Designing a minibinder against Tumebacillus thioredoxin

The target is thioredoxin from Tumebacillus: MKQATEQNFATLIEHGVVLADFHASWCPPCSNQLEVLTQIEQETADFLTLIRVDIDHCGQLVHKYGLLSVPTLLLFQEGRVVERIVGVQSKKVLLELITPYLL

The starting binder has 77 residues: QITEELKSAEDAKEALRPAADDIKRVLGLSPSVSDDEALDRLFDLAEEDPNQVILGRSFKLWINDDGNYVVVYDPNQ

Predicted starting complex, target first:
């Protein structure tokens, strides 16, 4: 799963369907979400791009997207935010939210 | 930076009272809302969805697996 930087984030989300995981290393629930996202990455093949954003190193992105908590997932379609998913969610719930955008 | 783990919501609210203006900003509340109301609404949010860490410029708030409130306040932010 690719780590985003403030410099490459715009390029990473520019095209296709991209799921961005905003997290912090000191955030206990963020580890639980990562376990779920790892399974989704394996199952989505090349339909979905997953990236991670460490909020301690990407403060401008936290401000730009108005993030109020971690973990927060932003789903991008062609560079536009189409879903905002707050807190830890199960694989089932995440796939239900994301799958409509993959087709 | 001050980090406390507190059993009671009331003690945790007092620990975050110095961050009241930041809390109002984070929650999108009018500056004229009382500090008590801002604190109450913040803790209602944390209790409604405990699977997140709420982020402010000067504070962090979450509820851990033991049901205790973890508050972080940084007066230098």
């Amino acid at each position: 799963m690719k780590q985003a930087t403030e410099q490459n984030f715009a390029t990473l989300i520019e095209h296709g369907v991209v799921l961005a995981d905003f997290h912090a290393s000191w955030c206990p629930p963020c580890s639980n979400q990562l376990e779920v996202l790892t399974q989704i990455e394996q199952e989505t093949a090349d339909f979905l791009t997953l990236i991670r954003v460490d909020i301690d190193h990407c403060g401008q992105l936290v401000h730009k997207y108005g993030l109020l908590s971690v973990p927060t997932l932003l789903l991008f379609q062609e560079g536009r935010v189409v879903e905002r998913i707050v807190g830890v969610q199960s694989k089932k719930v995440l796939l239900e939210l994301i799958t409509p955008y993959l087709l | 930076q001050i980090t406390e783990e507190l059993k009671s919501a009331e003690d945790a609210k007092e620990a975050l009272r110095p961050a009241a203006d930041d809390i109002k900003r984070v929650l999108g509340l009018s500056p004229s809302v009382s500090d008590d109301e801002a604190l109450d609404r913040l803790f209602d949010l944390a209790e409604e969805d405990p699977n997140q860490v709420i982020l402010g410029r000067s504070f962090k708030l979450w509820i851990n697996d033991d049901g205790n409130y973890v508050v972080v306040y940084d007066p230098n932010q």

The site on the target consists mostly of loops: Trp26 and Cys27, beside helical Pro28 and Pro29; the stretch from Leu67 to Pro71, along with Ile55 and Val62; and Val86 to Val88. One binder loop makes most of the starting contacts, with Asn51, Val53 and Leu55 forming backbone hydrogen bonds to target Val88, Val70 and Leu68, respectively. Nothing here is measured, as every structure and every effect on binding is a model's prediction. Each round changes the incumbent, the best design so far.

1. What does L55K do in the binder's contact loop? Predicted affinity falls sharply. Leu55 rests against target Ile55, Leu68, Ser69 and Val70, whereas the lysine variant cannot be placed reliably. Burying a charge among these mostly nonpolar residues is probably costly.

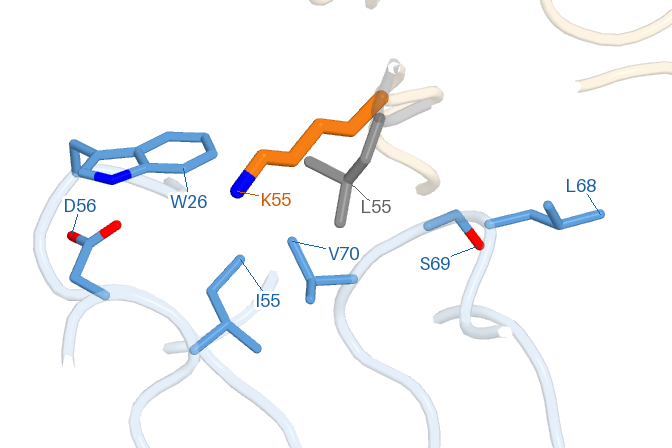
L55K is overlaid on the earlier design's pose near target Ile55, Leu68 and Val70, with the old side chain gray, the new one orange and target residues blue. Throughout, dashed lines are the polar contacts of just the one model drawn; the text goes by what most predictions agree on, which may be fewer bonds.

2. How does K60E, on the binder's second strand, fare? It is disfavored by the calculation. Lys60 lies against target Trp26, and with glutamate no dependable pose emerges. An aromatic ring plausibly suits a long, positive side chain better than a negative one.

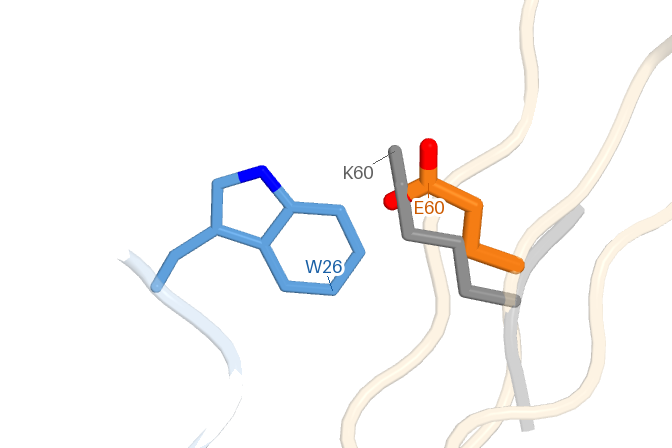
K60E is shown beside target Trp26.

3. Does D49N, in the same loop as Leu55, matter? It is predicted to strengthen binding, and becomes the incumbent. Asp49 only grazes target Val86 and Asn49 has no consistent contact here, so contacts do not explain the gain. Shedding a negative charge near the interface may help.

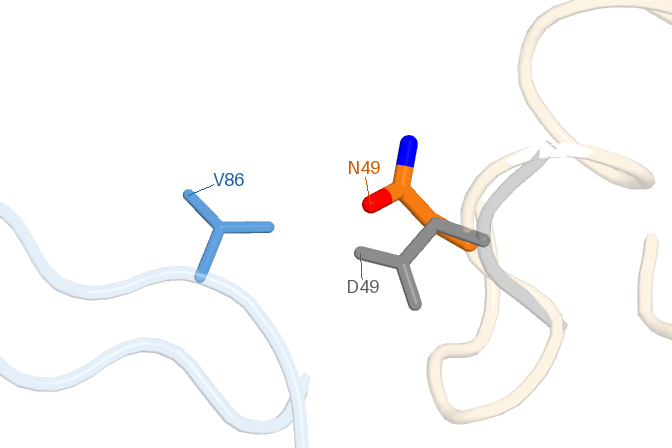
D49N is shown near target Val86.

4. What about V33A, in another binder loop? Predicted affinity holds about level, and the incumbent stays. Neither side chain keeps contact with the target. Elsewhere, target Trp26 trades a contact with binder Leu55 for one with binder Trp62.

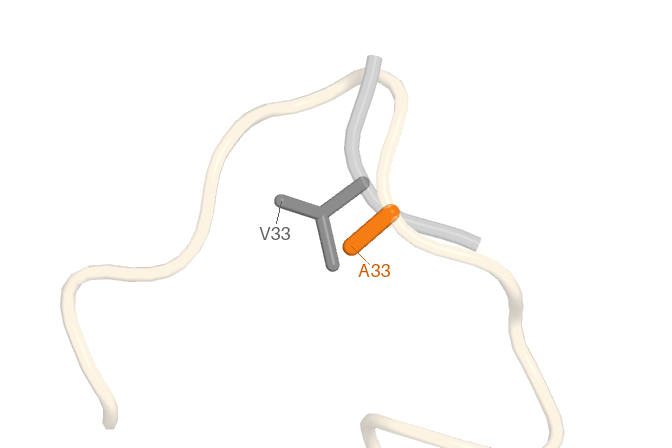
V33A is shown with no target residue close enough to draw.

5. What follows from Q52D in the contact loop? The binder is far less likely to bind, by the model. Gln52 packs against target Ser69 and hydrogen-bonds to it, while the aspartate variant finds no convincing placement. A short, charged side chain may be hard to accommodate here.

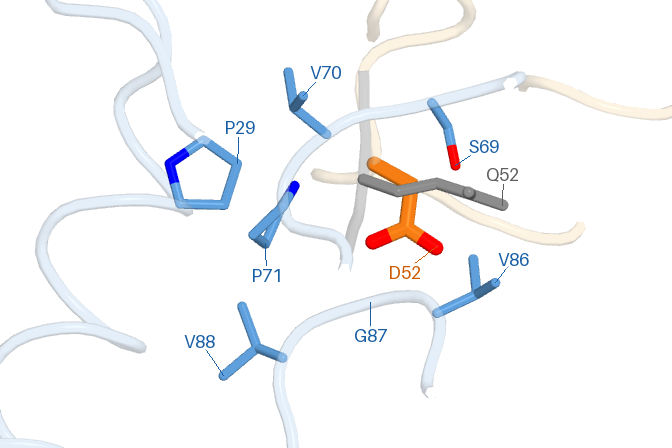
Q52D is shown among target Ser69, Val70, Pro71 and Val86.

6. How is the neighboring change N51L received? The calculation is essentially indifferent, so Asn51 stays. Leucine gives up a contact with target Gly87 and one hydrogen bond to Val88, but retains the packing and backbone pairing there. Binder Asn49 also gains a hydrogen bond to the backbone of target Val86, which may compensate.

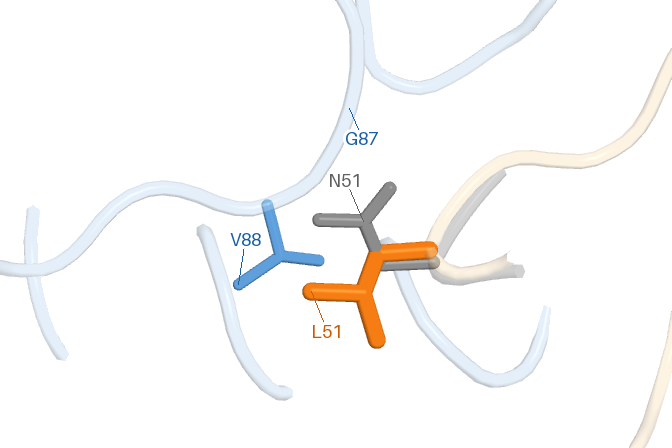
N51L is shown beside target Gly87 and Val88.

7. What happens when the loop takes Q52G, V53P and I54L together? Predicted affinity drops steeply, and no trustworthy pose remains. In the incumbent, Gln52 bonds to target Ser69, Ile54 skims Leu68 and Ser69, and Val53 sits against Trp26, Cys27 and Pro29 while pairing with Val70. Proline lacks a backbone NH and glycine loosens a loop, but the blame cannot be divided.

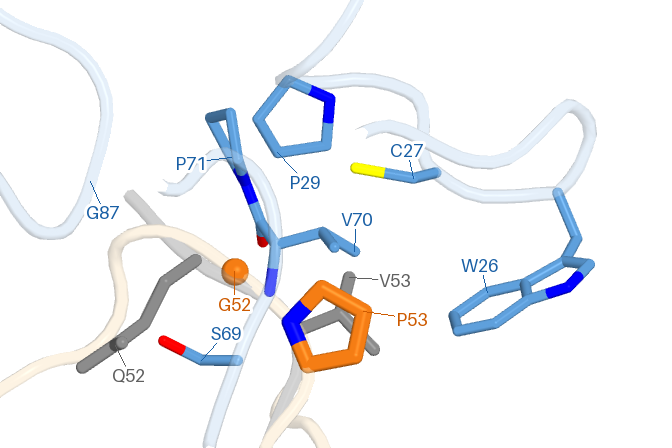
V53P and Q52G are shown near target Trp26, Pro29, Ser69 and Val70.

8. Where do L55A, R57E and K60R lead? The trio is favored by the calculation and carried forward. Ala55 keeps its contact with target Trp26 and its backbone bond to Leu68, but loses leucine's other packing. Arg60 meets Trp26 as lysine did, and position 57 stays clear of the target. Binder Val26 and Ile54 now press on target Leu68. These contacts or arginine's flat, charged tip may help, though no change is isolated.

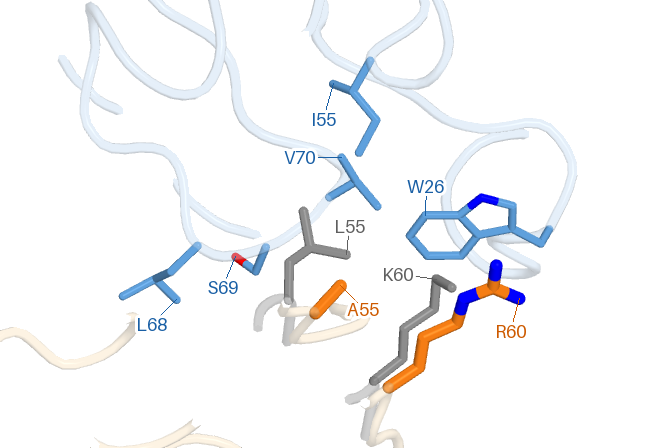
L55A and K60R are shown near target Trp26, Ile55 and Leu68.

9. What does A55F make of the same loop position? Predicted affinity rises greatly, giving a new incumbent. Alanine packs only against target Trp26, whereas phenylalanine also reaches target Ile55, Val62, Leu67, Leu68, Ser69 and Val70, with the backbone bond intact. The ring appears to fill a hydrophobic pocket that alanine leaves largely empty.

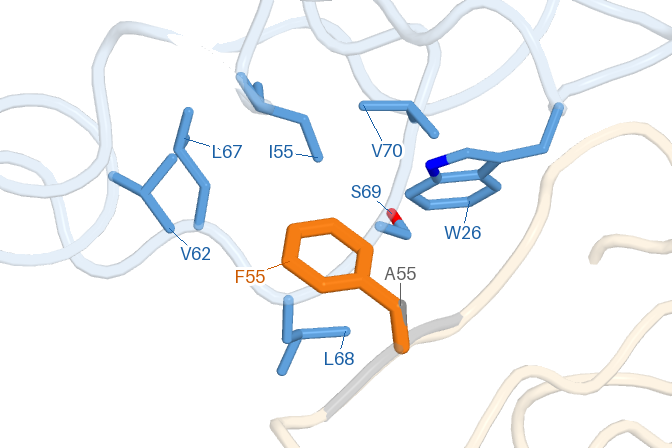
A55F is shown among target Trp26, Ile55, Val62, Leu67 and Val70.

10. How do N49Q, V53Q and R60N work out? They are predicted to weaken binding severely, leaving no credible pose. The incumbent's Asn49 bonds to the backbone of target Val86, its Val53 nestles against Trp26, Cys27 and Pro29, and its Arg60 leans on Trp26. A polar amide in valine's nonpolar niche is one plausible cause among the three changes.

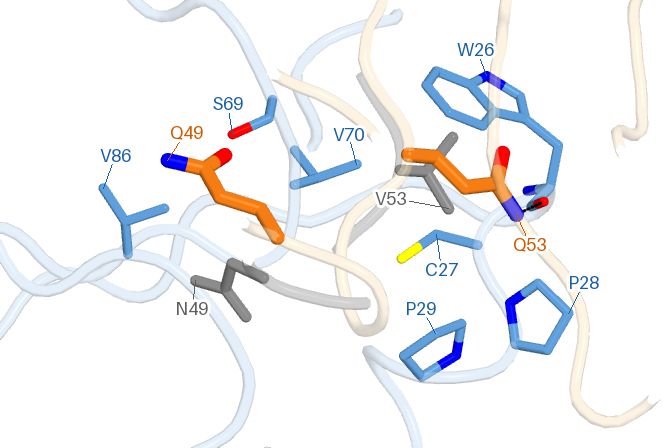
V53Q and N49Q are shown near target Trp26, Cys27, Pro29 and Val86.

11. What is the effect of Q52E, I54V and W62I? The calculation strongly disfavors them. Glu52 preserves the contacts with target Ser69, Val54 loosens its hold on Leu68, and strand residue Ile62 keeps Pro28 and adds Trp26. Binder Asn51 loses Gly87 and one bond to Val88. A negative charge at 52 is a suspect, as in round 5, but is not tested alone here.

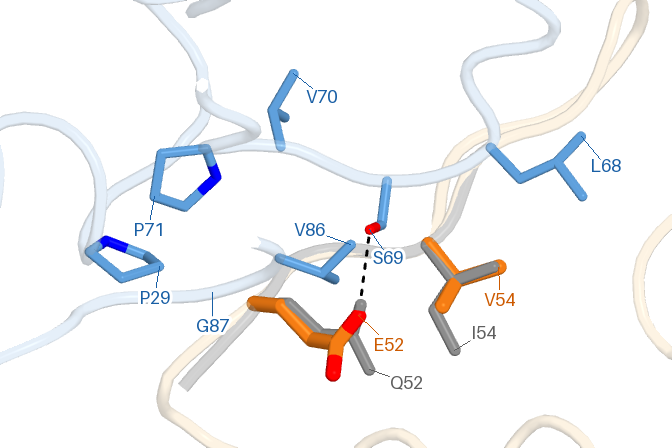
Q52E and I54V are shown near target Leu68, Ser69 and Pro71.

12. And L45F, N49E and Q52N? By the model, binding becomes much less likely. Helical position 45 stays off the target and Asn52 still bonds to target Ser69, but Glu49 loses the bond to Val86. Binder Asn51 slips as in round 11, and Ile54 stops packing on Leu68. Restoring a charge at 49 or shortening 52 could contribute.

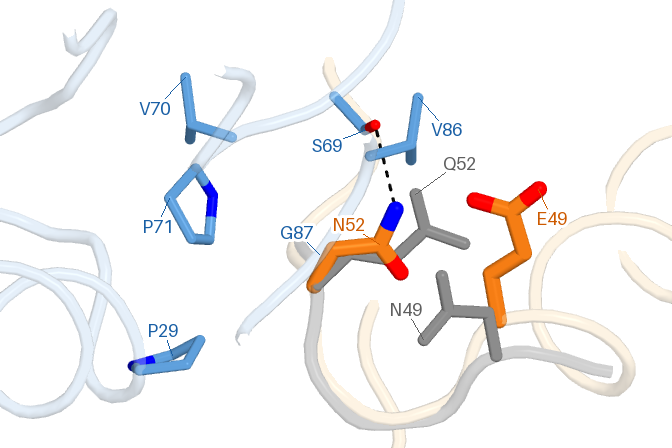
Q52N and N49E are shown near target Ser69 and Val86.

13. What comes of L6I, A19H and V72T, in two binder strands and a loop? Predicted affinity hardly moves, and the incumbent remains. None of these positions steadily touches the target, before or after. Binder Trp62 picks up target Pro29, while Asn51 again loses Gly87 and one bond to Val88.

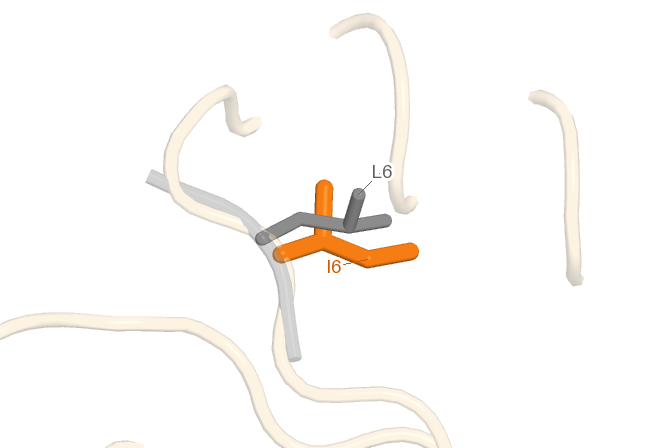
L6I is shown with no target residue within drawing range.

14. How does Q52M compare with the incumbent? The calculation finds little to choose between them, and Gln52 stays. Methionine loses the hydrogen bond to target Ser69 but packs against both Ser69 and Val86. The bond thus seems dispensable if a long, uncharged side chain supplies packing instead.

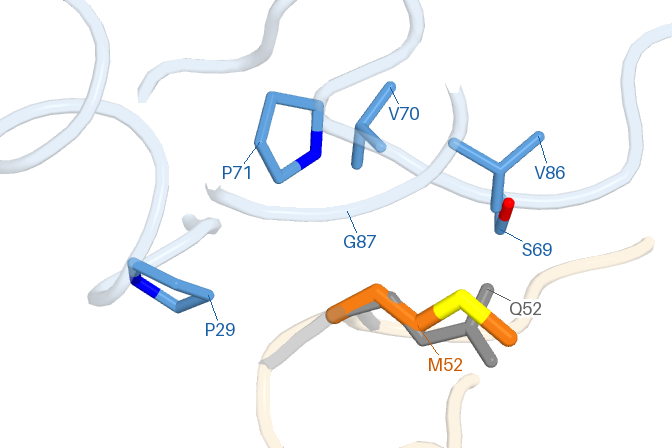
Q52M is shown near target Ser69, Pro71 and Val86.

15. What do L27F, N49A and R60F bring? Predicted affinity falls. Helical Phe27 brushes target Leu68 as leucine did, Phe60 still meets Trp26, and Ala49 forfeits the bond to Val86. Binder Val26 and Ile54 stop packing on Leu68, although Ile54 gains Ser69 and Gln52 gains Val86. Losing the bond at 49 or the charge at 60 could be responsible.

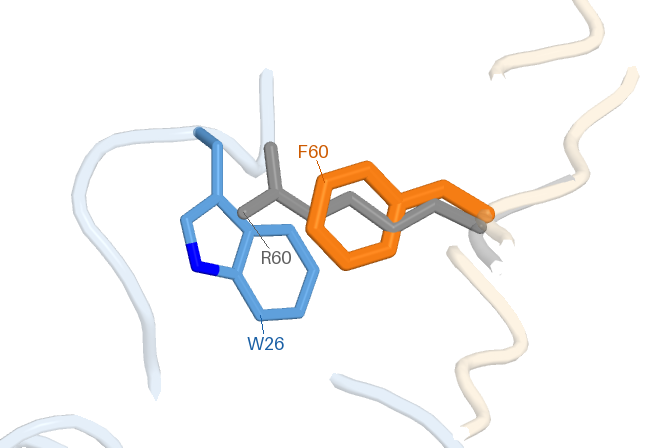
R60F is shown beside target Trp26.

16. How about Q52M with F55Y and R60K? This set is heavily disfavored by the calculation. Met52 packs as in round 14 and Lys60 stays on target Trp26, but Tyr55 misses Leu67 and binder Ile54 loses its packing on Leu68. Since Q52M alone is neutral, suspicion falls on a hydroxyl in the hydrophobic pocket, the loss of arginine, or both.

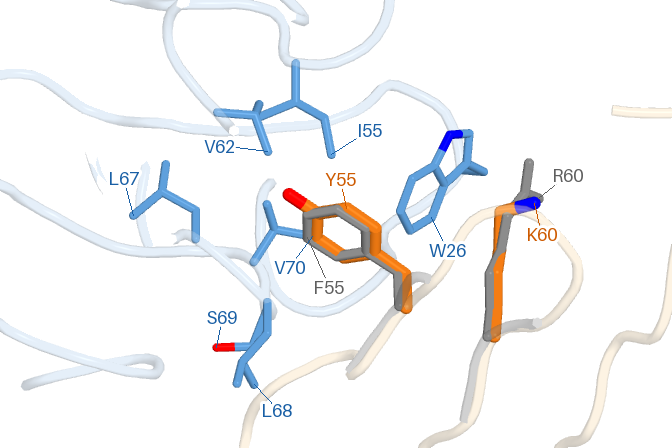
F55Y and R60K are shown near target Trp26, Val62, Leu67 and Val70.

17. What does L27F do by itself? Binding is predicted to stay much the same, so Leu27 is retained. Either side chain only skims target Leu68, and binder Ile54 loses its packing there at no evident cost. This points toward the other two changes in round 15.

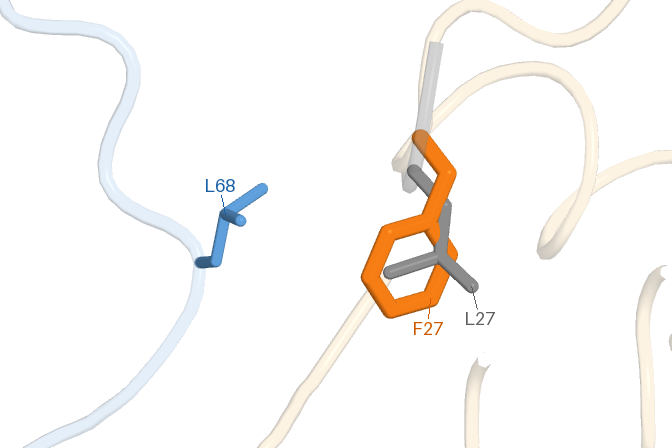
L27F is shown near target Leu68.

18. And I54V alone? Predicted affinity is about unchanged, and the incumbent stands. The smaller valine merely brushes target Leu68 and Ser69, and binder Asn51 slips as in round 11. That round's decline therefore more likely involves Q52E or W62I.

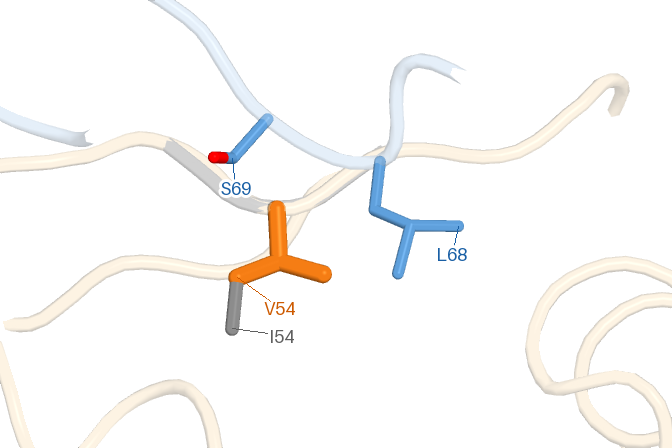
I54V is shown near target Leu68 and Ser69.

The best design comes from round 9 and differs from the start by D49N, L55F, R57E and K60R. Its interface is modelled with confidence, and its predicted binding is far stronger.

Its sequence is: QITEELKSAEDAKEALRPAADDIKRVLGLSPSVSDDEALDRLFDLAEENPNQVIFGESFRLWINDDGNYVVVYDPNQ

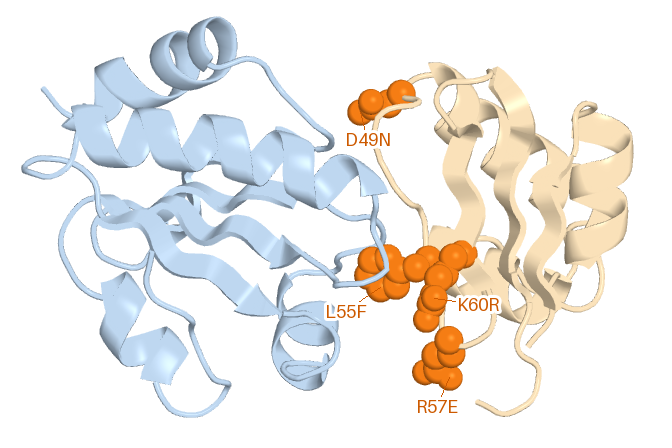
The final complex is shown with the target pale blue, the binder pale orange and side chains that differ from the start as orange spheres.

The predictions favor a binder loop whose positions 51, 53 and 55 pair with the backbone of target Val88, Val70 and Leu68. The clearest side-chain preference is phenylalanine at 55, in the pocket lined by target Trp26, Ile55, Val62, Leu67 and Val70. Position 52 suits a long, uncharged residue against Ser69, either glutamine or methionine, and 49 prefers asparagine to aspartate near Val86. Valine at 53 fits against Trp26, Cys27 and Pro29, and arginine at 60 lies on Trp26, though the evidence for these particular residues comes from combined changes. Positions 27, 33, 51 and 54 tolerate the single substitutions tried.

The calculations argue against lysine at 55 and acidic residues at 49, 52 and 60. Tyrosine at 55 and proline or glutamine at 53 also call for caution, though each appears only alongside other changes.